# Side-chain swaps in an antibody Fv against excisionase

The target is an excisionase from Pseudomonadota: MSQILKYVLLKKHAEITGYSVGALEQKIDSGAWIEGIQWRKSPDGKRQINIEEYEKWVEGQPAAFSRKGKSSDANSNGRANE

The starting Fv is: VH: QVELVQSGAEVKKPGESLKISCKGSGYDFGKHAIGWVRQAPGKGLEWMGIISPRFSYTRYSPSFQGQVTISADKSISTAYLQWSSLKASDTAMYYCARARGQKKGNDFEYWGQGTLVTVSS VL: DIALTQPASVSGSPGQSITISCTGTSSDVLYGNYVSWYQQHPGKAPKLMIYEVNKRPSGVSNRFSGSKSGNTASLTISGLQAEDEADYYCSSYASGGNGRVFGGGTKLTVL

A model of the two together, with the target as the first chain:
């Protein structure tokens, strides 16, 4: 059952999902992924990706992040309303 | 210098809507997450949620999910906290705070002065 | 949910050292977690004093130090001064992807 693992290293997540390591690092560095949500540090200082939060992020707004109306800007991605 | 300036104190009645603001200056507003923290009178700090203004990505504490809306307008470097229908229990001081930025975490290094919201009949 | 337990109050005299504790209620919360400390004077916004267990932001006195052992983090203030009288909050990652939490806060009184 995949529920045994909640976190995987950044490099392993890239391998599983097909993103490059650089693409994942850019999501972290740009703020597309927020520390304590899609990723965190383990005690050894390594970046860990939360598998459940990644899946929620994938199921959010399209990649273009269409800005539907002014009032929906905060939730235009759909990722945070859960 | 990094500065966060919040809108002024509010006195409201239950059932009214409210949107308070937090204007950032002295840095690239879009590149740093802004969080909101509640402090009820005489009580401790509560993490409410955070927004990445560049992507309009928002995440709430479970306790606040569905209770408030966090938003931002990059064009005026301003984040917002909004209620559609205030309750007396929303009476509190509300702080906005900017994360340290970079990969070092979302610890809040810069804080606004706070906005006191009083909700009473 | 993850909760952080702090003593409600601590006190000390000028020149003494005091320690404020922060303990996670879930078994591995602080063991594998980074901890920050905030100081709040009455009527003022909080100020970040310690991040990542033991690091000080620029401008924070070296009288403030942090440590963590097992599931308990500690803030130590040496050479206690009247201006240190304030409320102190620890903070760490929340469970799962739920951001962060604060401890309940500790009121430090300087006698």
């Amino acid at each position: 059952m995949s529920q045994i693992l909640k976190y995987v290293l950044l490099k392993k997540h890239a391998e599983i999902t097909g993103y490059s390591v650089g693409a994942l690092e850019q999501k972290i560095d740009s703020g597309a992924w927020i520390e304590g949500i899609q990723w965190r540090k383990s005690p050894d200082g390594k970046r860990q990706i939360n598998i459940e939060e990644y899946e929620k992020w994938v199921e959010g707004q399209p990649a273009a992040f269409s800005r539907k109306g002014k009032s929906s800007d905060a939730n235009s991605n759909g990722r945070a309303n859960e | 210098q990094v500065e966060l300036v919040q809108s002024g104190a509010e006195v409201k009645k239950p059932g009214e809507s409210l949107k308070i603001s937090c204007k950032g200056s002295g840095y690239d507003f879009g590149k740093h997450a802004i969080g909101w923290v509640r402090q009820a009178p005489g009580k401790g700090l509560e993490w409410m949620g955070i927004i990445s203004p560049r992507f309009s990505y928002t995440r709430y504490s479970p306790s606040f999910q569905g209770q408030v809306t966090i938003s931002a307008d990059k064009s005026i470097s301003t984040a917002y906290l909004q209620w559609s229908s205030l309750k007396a229990s929303d009476t509190a001081m509300y702080y906005c705070a900017r994360a340290r930025g970079q990969k070092k975490g979302n610890d809040f290094e810069y804080w606004g002065q706070g906005t006191l919201v009083t909700v009473s009949s | 949910d993850i909760a952080l337990t702090q003593p409600a109050s601590v006190s000390g005299s000028p020149g003494q050292s005091i320690t404020i504790s922060c303990t996670g209620t879930s078994s591995d919360v602080l063991y594998g977690n980074y901890v920050s400390w905030y100081q709040q004077h009455p009527g003022k916004a909080p100020k970040l004093m310690i991040y990542e267990v033991n690091k000080r932001p620029s401008g924070v006195s070296n009288r403030f130090s942090g440590s963590k052992s097992g599931n308990t983090a500690s803030l130590t203030i040496s050479g206690l001064q009247a201006e240190d009288e304030a409320d102190y909050y620890c903070s760490s990652y929340a469970s799962g992807g739920n951001g962060r939490v604060f401890g309940g806060g500790t009121k430090l009184t300087v006698l």

The site runs mainly from target Asp29 at the end of a helix, through the Gly31–Gln38 loop, to Arg40 and Lys41 on a strand. CDR-H2 covers Ile34 and Ile37 and reaches Glu53, CDR-H3 meets Asp29 and Glu35, and VL lies along Glu35, Gly36 and the strand.

Numbering is sequential along each chain. Antibody residues carry VH or VL, and all others belong to the target. Every structure and outcome here is computed, with nothing measured at the bench.

## VH arginine 59 to methionine

With this swap, the modelled complex seems far more loosely bound than the starting design. VH Arg59 lies against Ile37 and forms a salt bridge with Glu53. Methionine offers the hydrocarbon without the charge, so the missing bridge is the likely cause, although the mutant cannot be placed reliably.

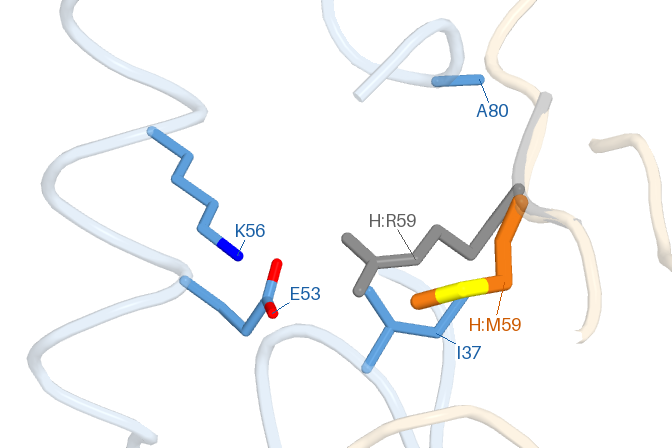
VH arginine 59 to methionine, overlaid on the earlier pose, with the old side chain gray, the new orange, and target Ile37, Glu53 and Lys56 blue. Throughout, dashed lines are the polar contacts of just the one model drawn; only those that persist from model to model count as bonds in the text.

## VH tyrosine 57 to leucine

With leucine here, predicted binding comes out about equal to the current lead, still the starting design. VH Tyr57 rests on Ile34, Ile37 and Gln38 and hydrogen-bonds to Gln38. In a shifted pose, leucine only grazes Ala32, Ile34, Trp57 and Ala63. The contacts do not explain why this costs so little.

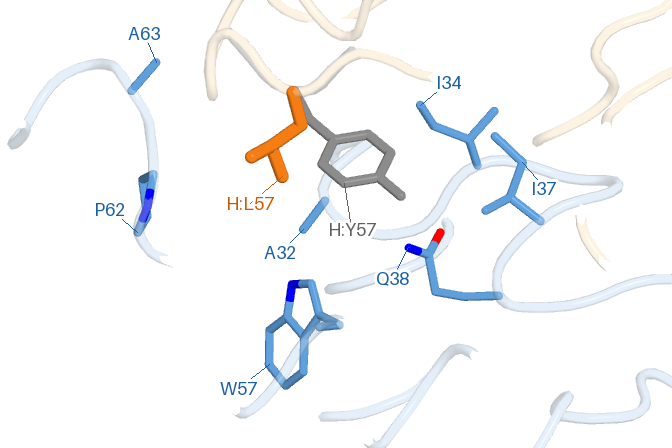
VH tyrosine 57 to leucine, near target Ile34, Ile37, Gln38 and Trp57.

## VH lysine 103 to arginine and VH asparagine 106 to lysine

This pair seems to hurt predicted binding. VH Lys103 forms a salt bridge with Asp29, while VH Asn106 hydrogen-bonds with Glu35. Positive charges look reasonable beside these acids, but the mutant has no trustworthy pose, and the two swaps cannot be separated here.

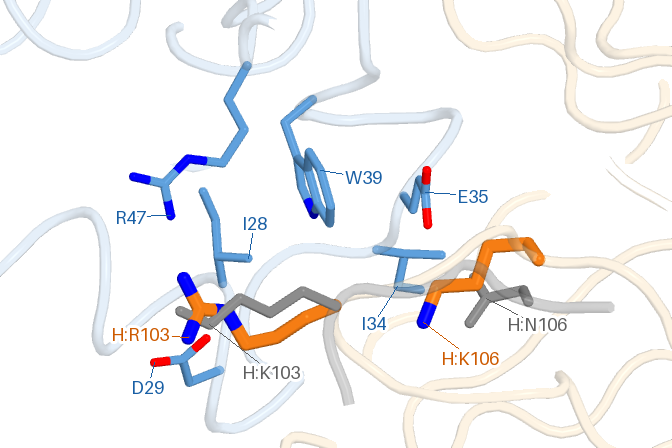
VH lysine 103 to arginine and VH asparagine 106 to lysine, near target Asp29, Glu35 and Trp39.

## VL glycine 97 to tyrosine

With tyrosine, the modelled complex seems more loosely bound. VL Gly97 skims Gly36, Ile37, Asn50 and Glu53. There may be no room for a ring, or CDR-L3 may need glycine's backbone freedom; the mutant's placement is too uncertain to tell.

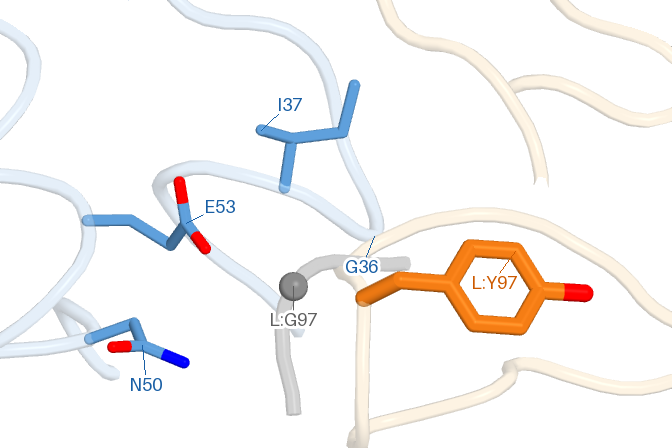
VL glycine 97 to tyrosine, overlaid on the earlier pose beside target Gly36, Ile37, Asn50 and Glu53.

## VL glycine 32 to isoleucine and VL glycine 97 to asparagine

With both glycines replaced, computed binding comes out weaker than for the current lead. The backbone of VL Gly32 hydrogen-bonds to Arg40, an arrangement that branched isoleucine might distort. Crowding at VL 97 is also plausible, and no dependable pose settles the question.

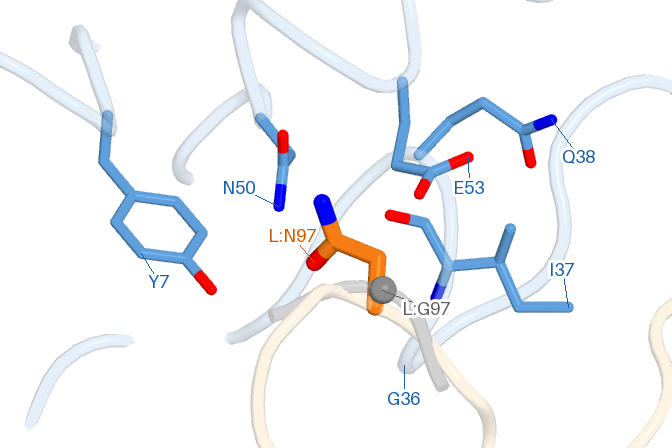
VL glycine 97 to asparagine, overlaid on the earlier pose near target Gly36, Ile37 and Asn50.

## VH phenylalanine 55 to asparagine

This swap seems to help predicted binding, and the mutant becomes the current lead. The phenyl ring leans on Ser30, Gly31 and Ala32, whereas asparagine hydrogen-bonds to the Ala32 backbone. Such small residues leave their main chain accessible, which probably suits an amide.

The pose also moves. VH Arg54 gains packing on Ala32, and VH Gln102 bonds to the Asp29 backbone. VH Tyr57 trades its Ile34 contact and Gln38 hydrogen bond for Trp57, and VH Lys103 loses its packing against Asp29.

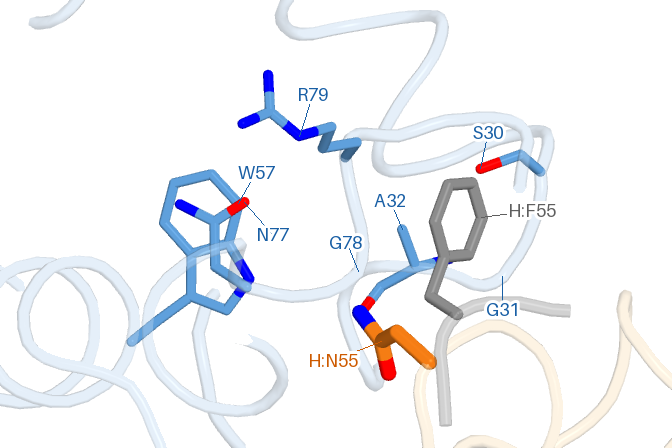
VH phenylalanine 55 to asparagine, beside target Ser30, Gly31 and Ala32.

## VH arginine 54 to glutamate

With the charge reversed, the modelled complex seems just as tightly bound, and the lead is unchanged. VH Arg54 bonds to the Ser30 backbone and touches Gly31, Ala32 and Glu82. Glutamate, in a shifted pose, keeps only Ala32, suggesting that the other contacts are dispensable.

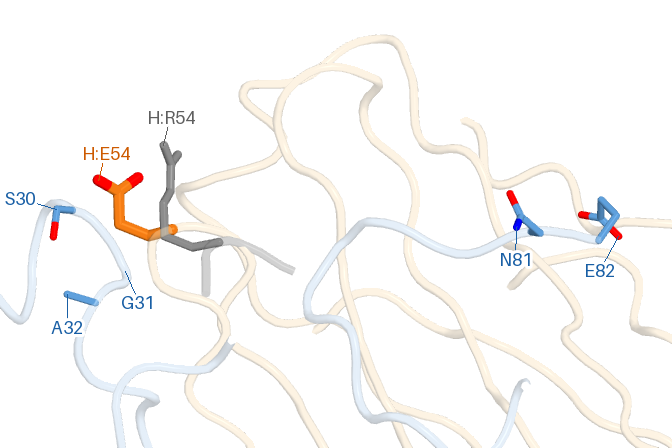
VH arginine 54 to glutamate, near target Ser30, Ala32 and Glu82.

## VL tyrosine 93 to leucine

With leucine, predicted binding comes out stronger than for the current lead, and the swap is kept. Both side chains sit against Gly36 and Arg40, but the pose adjusts: VL Tyr34 gains a hydrogen bond to Glu35 and packing against Glu35 and Arg40, while VH Gln102 loses its bond to Asp29. The smaller residue may let VL Tyr34 settle in.

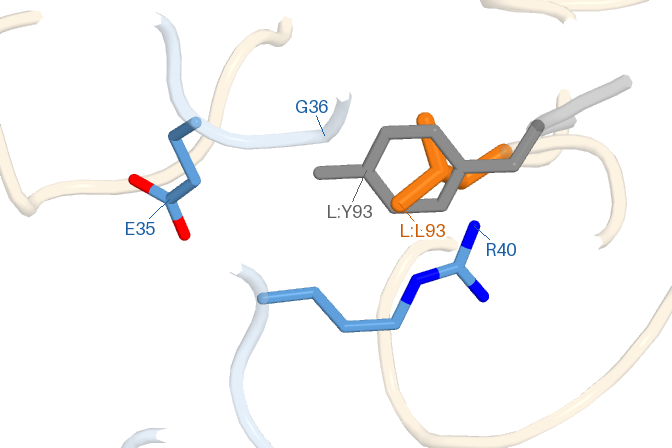
VL tyrosine 93 to leucine, beside target Glu35, Gly36 and Arg40.

## VH serine 56 to glycine

This swap seems not to matter for predicted binding and is not kept. VH Ser56 has no steady partner, and glycine merely brushes Ala64 as the pose shifts, so there is apparently little to lose.

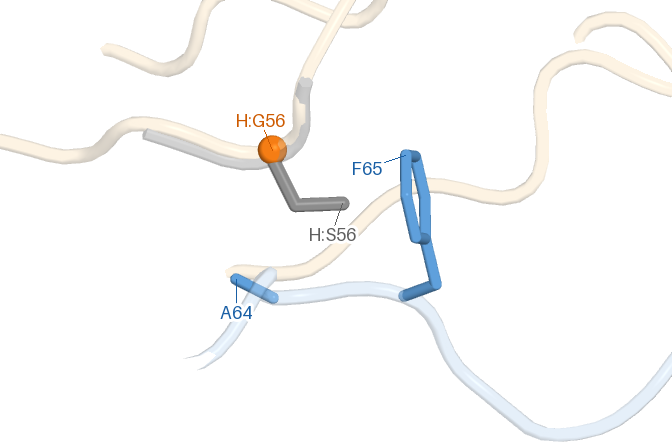
VH serine 56 to glycine, with the old binder overlaid on the new pose near target Ala64 and Phe65.

## VH arginine 54 to glutamate, alongside VL Leu93

With glutamate in this newer background, the modelled complex again seems just as tightly bound, so arginine stays. The Ser30 contacts disappear, the Ala32 contact survives, and VH Asn55 adds packing on Ala32, perhaps in compensation.

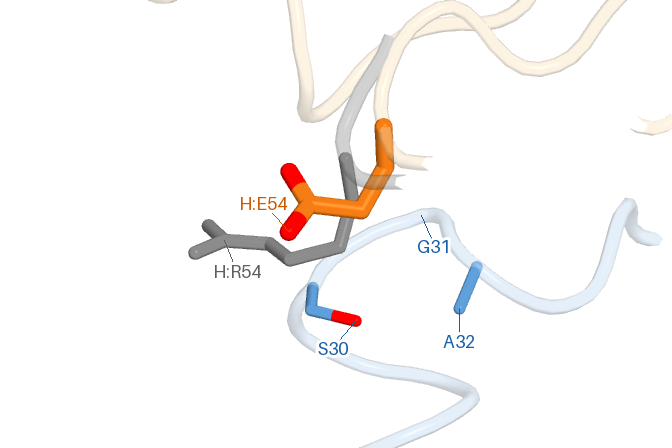
VH arginine 54 to glutamate, beside target Ser30, Gly31 and Ala32.

## VH threonine 58 to lysine and VH alanine 99 to serine

With this pair, computed binding comes out stronger than for the current lead, and both are carried forward. Neither original residue holds a steady contact, nor does VH Ser99. VH Lys58 bonds through its backbone to Gln61, and VH Tyr57 now rests on Gln61 too. These gains may outweigh placing lysine near the positive Arg79, but neither swap can be credited alone.

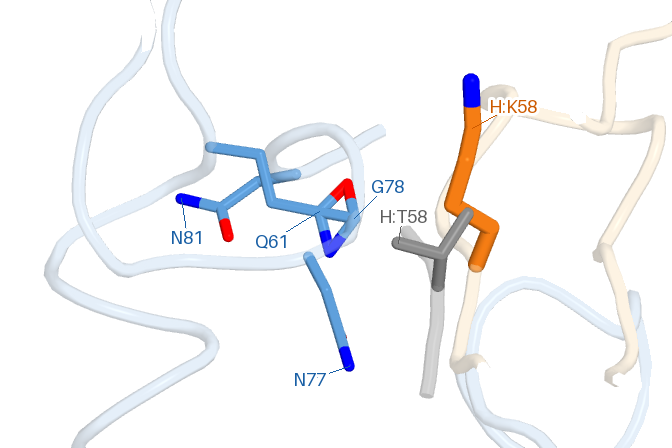
VH threonine 58 to lysine, near target Gln61, Asn77 and Gly78.

## VL tyrosine 34 to phenylalanine

Removing this hydroxyl seems to hurt predicted binding. VL Tyr34 hydrogen-bonds to Glu35 and the Lys41 backbone; phenylalanine can do neither and lies against Lys41 and Pro43. As the pose shifts, Arg40 exchanges its bonds to VL Ala94 and VL Gly96 for bonds to VL Gly32 and VL Asn33. The hydroxyl probably helps hold VL in register.

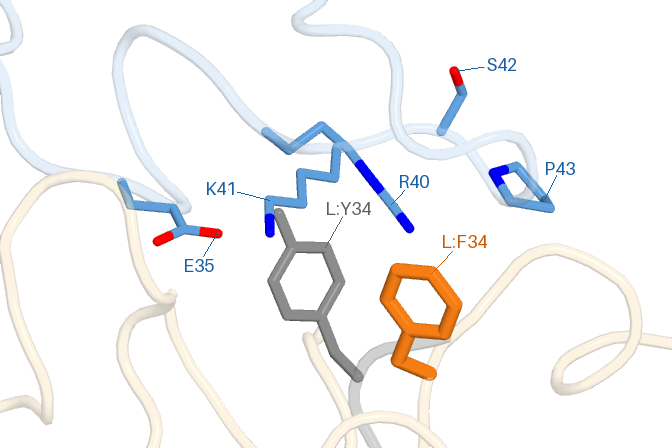
VL tyrosine 34 to phenylalanine, near target Glu35, Arg40, Lys41 and Pro43.

## VH arginine 54 to lysine and VL alanine 94 to glycine

With these swaps, the modelled complex seems more tightly bound, and it becomes the current lead. VH Lys54 still touches Ser30 and Ala32 but lacks arginine's hydrogen bond, while VL Gly94 preserves the backbone bond to Arg40. The contacts neither explain the gain nor show which swap supplies it.

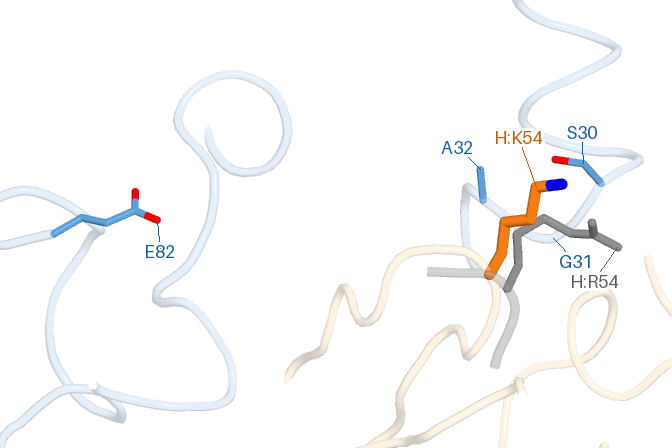
VH arginine 54 to lysine, beside target Ser30, Gly31 and Ala32.

## VH lysine 103 to arginine

With arginine, predicted binding comes out about equal to the current lead, which keeps its lysine. Both residues pair with Asp29, lie on Trp39 and bond through their backbone to Lys41, close to the like-charged Arg47. Contacts with Ile28 are lost, while VH Lys31 picks up Ser30. Either long cation apparently serves.

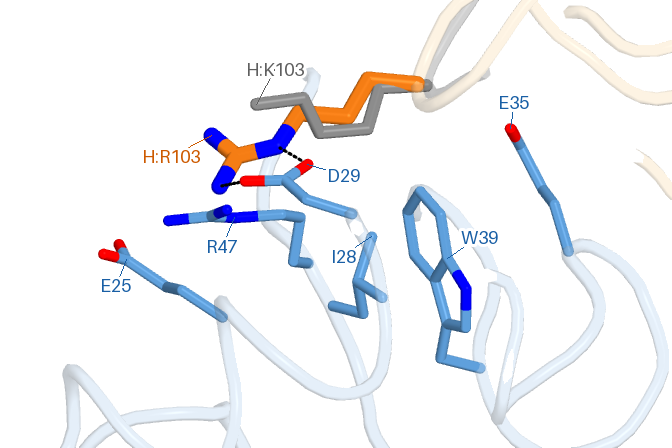
VH lysine 103 to arginine, near target Ile28, Asp29, Trp39 and Arg47.

## VH lysine 54 to glutamate

This reversal seems not to matter for predicted binding, and lysine stays. Glutamate gives up Ser30 but retains Ala32, where VH Asn55 again adds packing. These partners are uncharged, which may explain the tolerance.

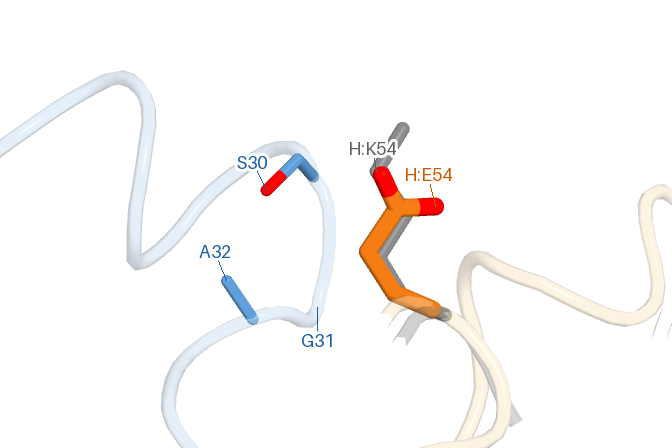
VH lysine 54 to glutamate, beside target Ser30, Gly31 and Ala32.

## VH tyrosine 57 to asparagine and VH lysine 103 to histidine

With this pair, the modelled complex seems more loosely bound. VH Asn57 leaves Trp57 and Gln61, touching Ile34 and hydrogen-bonding to Ala32 and Gln38. VH His103 stays on Ile28 and Trp39 but replaces the Asp29 salt bridge with a hydrogen bond. The pose moves, taking VH Ala33 off Ile34 and VH Ile50 off Ile37. The new polar contacts apparently cannot repay the lost packing and charge pairing, though either swap could be responsible.

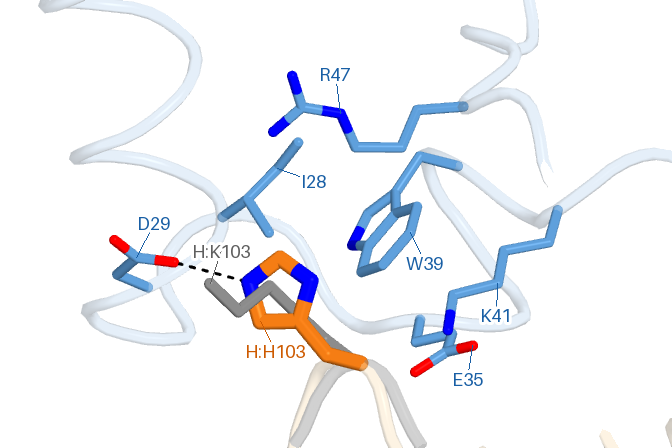
VH lysine 103 to histidine, near target Ile28, Asp29, Glu35 and Trp39.

## VH asparagine 106 to lysine

With lysine, computed binding comes out weaker than for the current lead. VH Asn106 hydrogen-bonds to the Glu35 backbone, whereas lysine finds no lasting partner, and contacts with Ile28 and Ile37 are lost elsewhere. Since VH Arg103 alone is tolerated, this swap may also explain the earlier double mutant containing both, although the backgrounds differ.

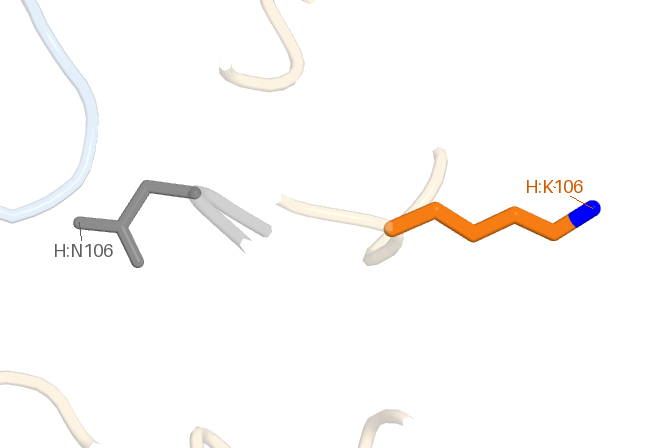
VH asparagine 106 to lysine, with the old binder overlaid on the new pose and no target residue close enough to draw.

## VH tyrosine 57 to glutamine

This swap seems to hurt predicted binding. Tyrosine spans Gln38, Trp57 and Gln61, while glutamine touches only Trp57. VH Lys58 also loses its bond to Gln61, although VL Tyr31 gains contacts with Arg40 and Ser42. Given leucine's tolerance in the starting design, hydrophobic bulk may matter more here than aromaticity.

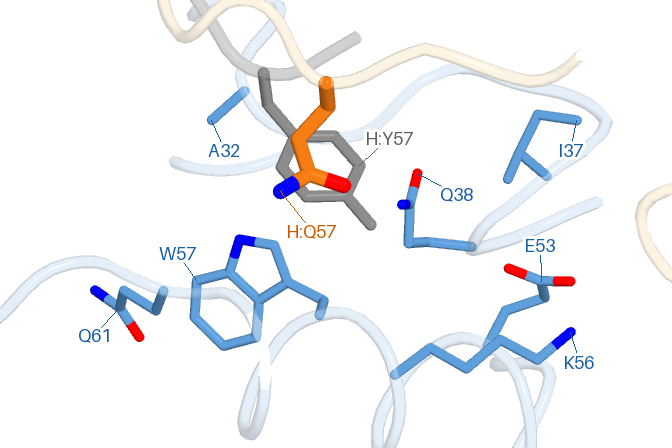
VH tyrosine 57 to glutamine, near target Gln38, Trp57 and Gln61.

## What this target wants from a binder

The best design carries VH Lys54, VH Asn55, VH Lys58, VH Ser99, VL Leu93 and VL Gly94. Its interface is confidently modelled, and its predicted binding is far stronger than at the start.

Its sequence is: VH: QVELVQSGAEVKKPGESLKISCKGSGYDFGKHAIGWVRQAPGKGLEWMGIISPKNSYKRYSPSFQGQVTISADKSISTAYLQWSSLKASDTAMYYCARSRGQKKGNDFEYWGQGTLVTVSS VL: DIALTQPASVSGSPGQSITISCTGTSSDVLYGNYVSWYQQHPGKAPKLMIYEVNKRPSGVSNRFSGSKSGNTASLTISGLQAEDEADYYCSSLGSGGNGRVFGGGTKLTVL

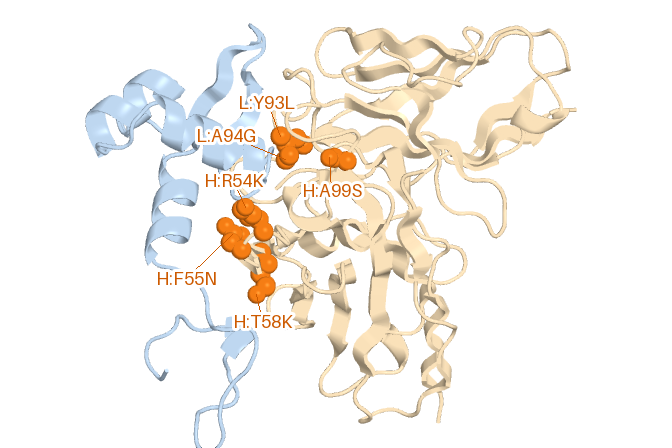
The final complex, with the target pale blue, the binder pale orange and the changed side chains as orange spheres.

The predictions favor long, positive side chains opposite two target acids: arginine at VH 59 for Glu53, and lysine or arginine at VH 103 for Asp29. They also favor nonpolar cover, with VH Ala33 on Ile34, VH Ile50 on Ile34 and Ile37, and tyrosine at VH 57 reaching Trp57.

Along the target's exposed backbone, they favor neutral hydrogen-bonding groups: asparagines at VH 55 and VH 106, and the hydroxyl of VL Tyr34, which also engages Glu35. Against Gly36 and Arg40, leucine does better than tyrosine at VL 93, with the nearby CDR-L3 backbone holding Arg40. VH 54 accepts either charge, and VH 56 can lose its side chain.

The predictions argue against neutralizing VH 59, putting an amide at VH 57 or lysine at VH 106, removing the VL Tyr34 hydroxyl, and adding bulk at VL Gly97.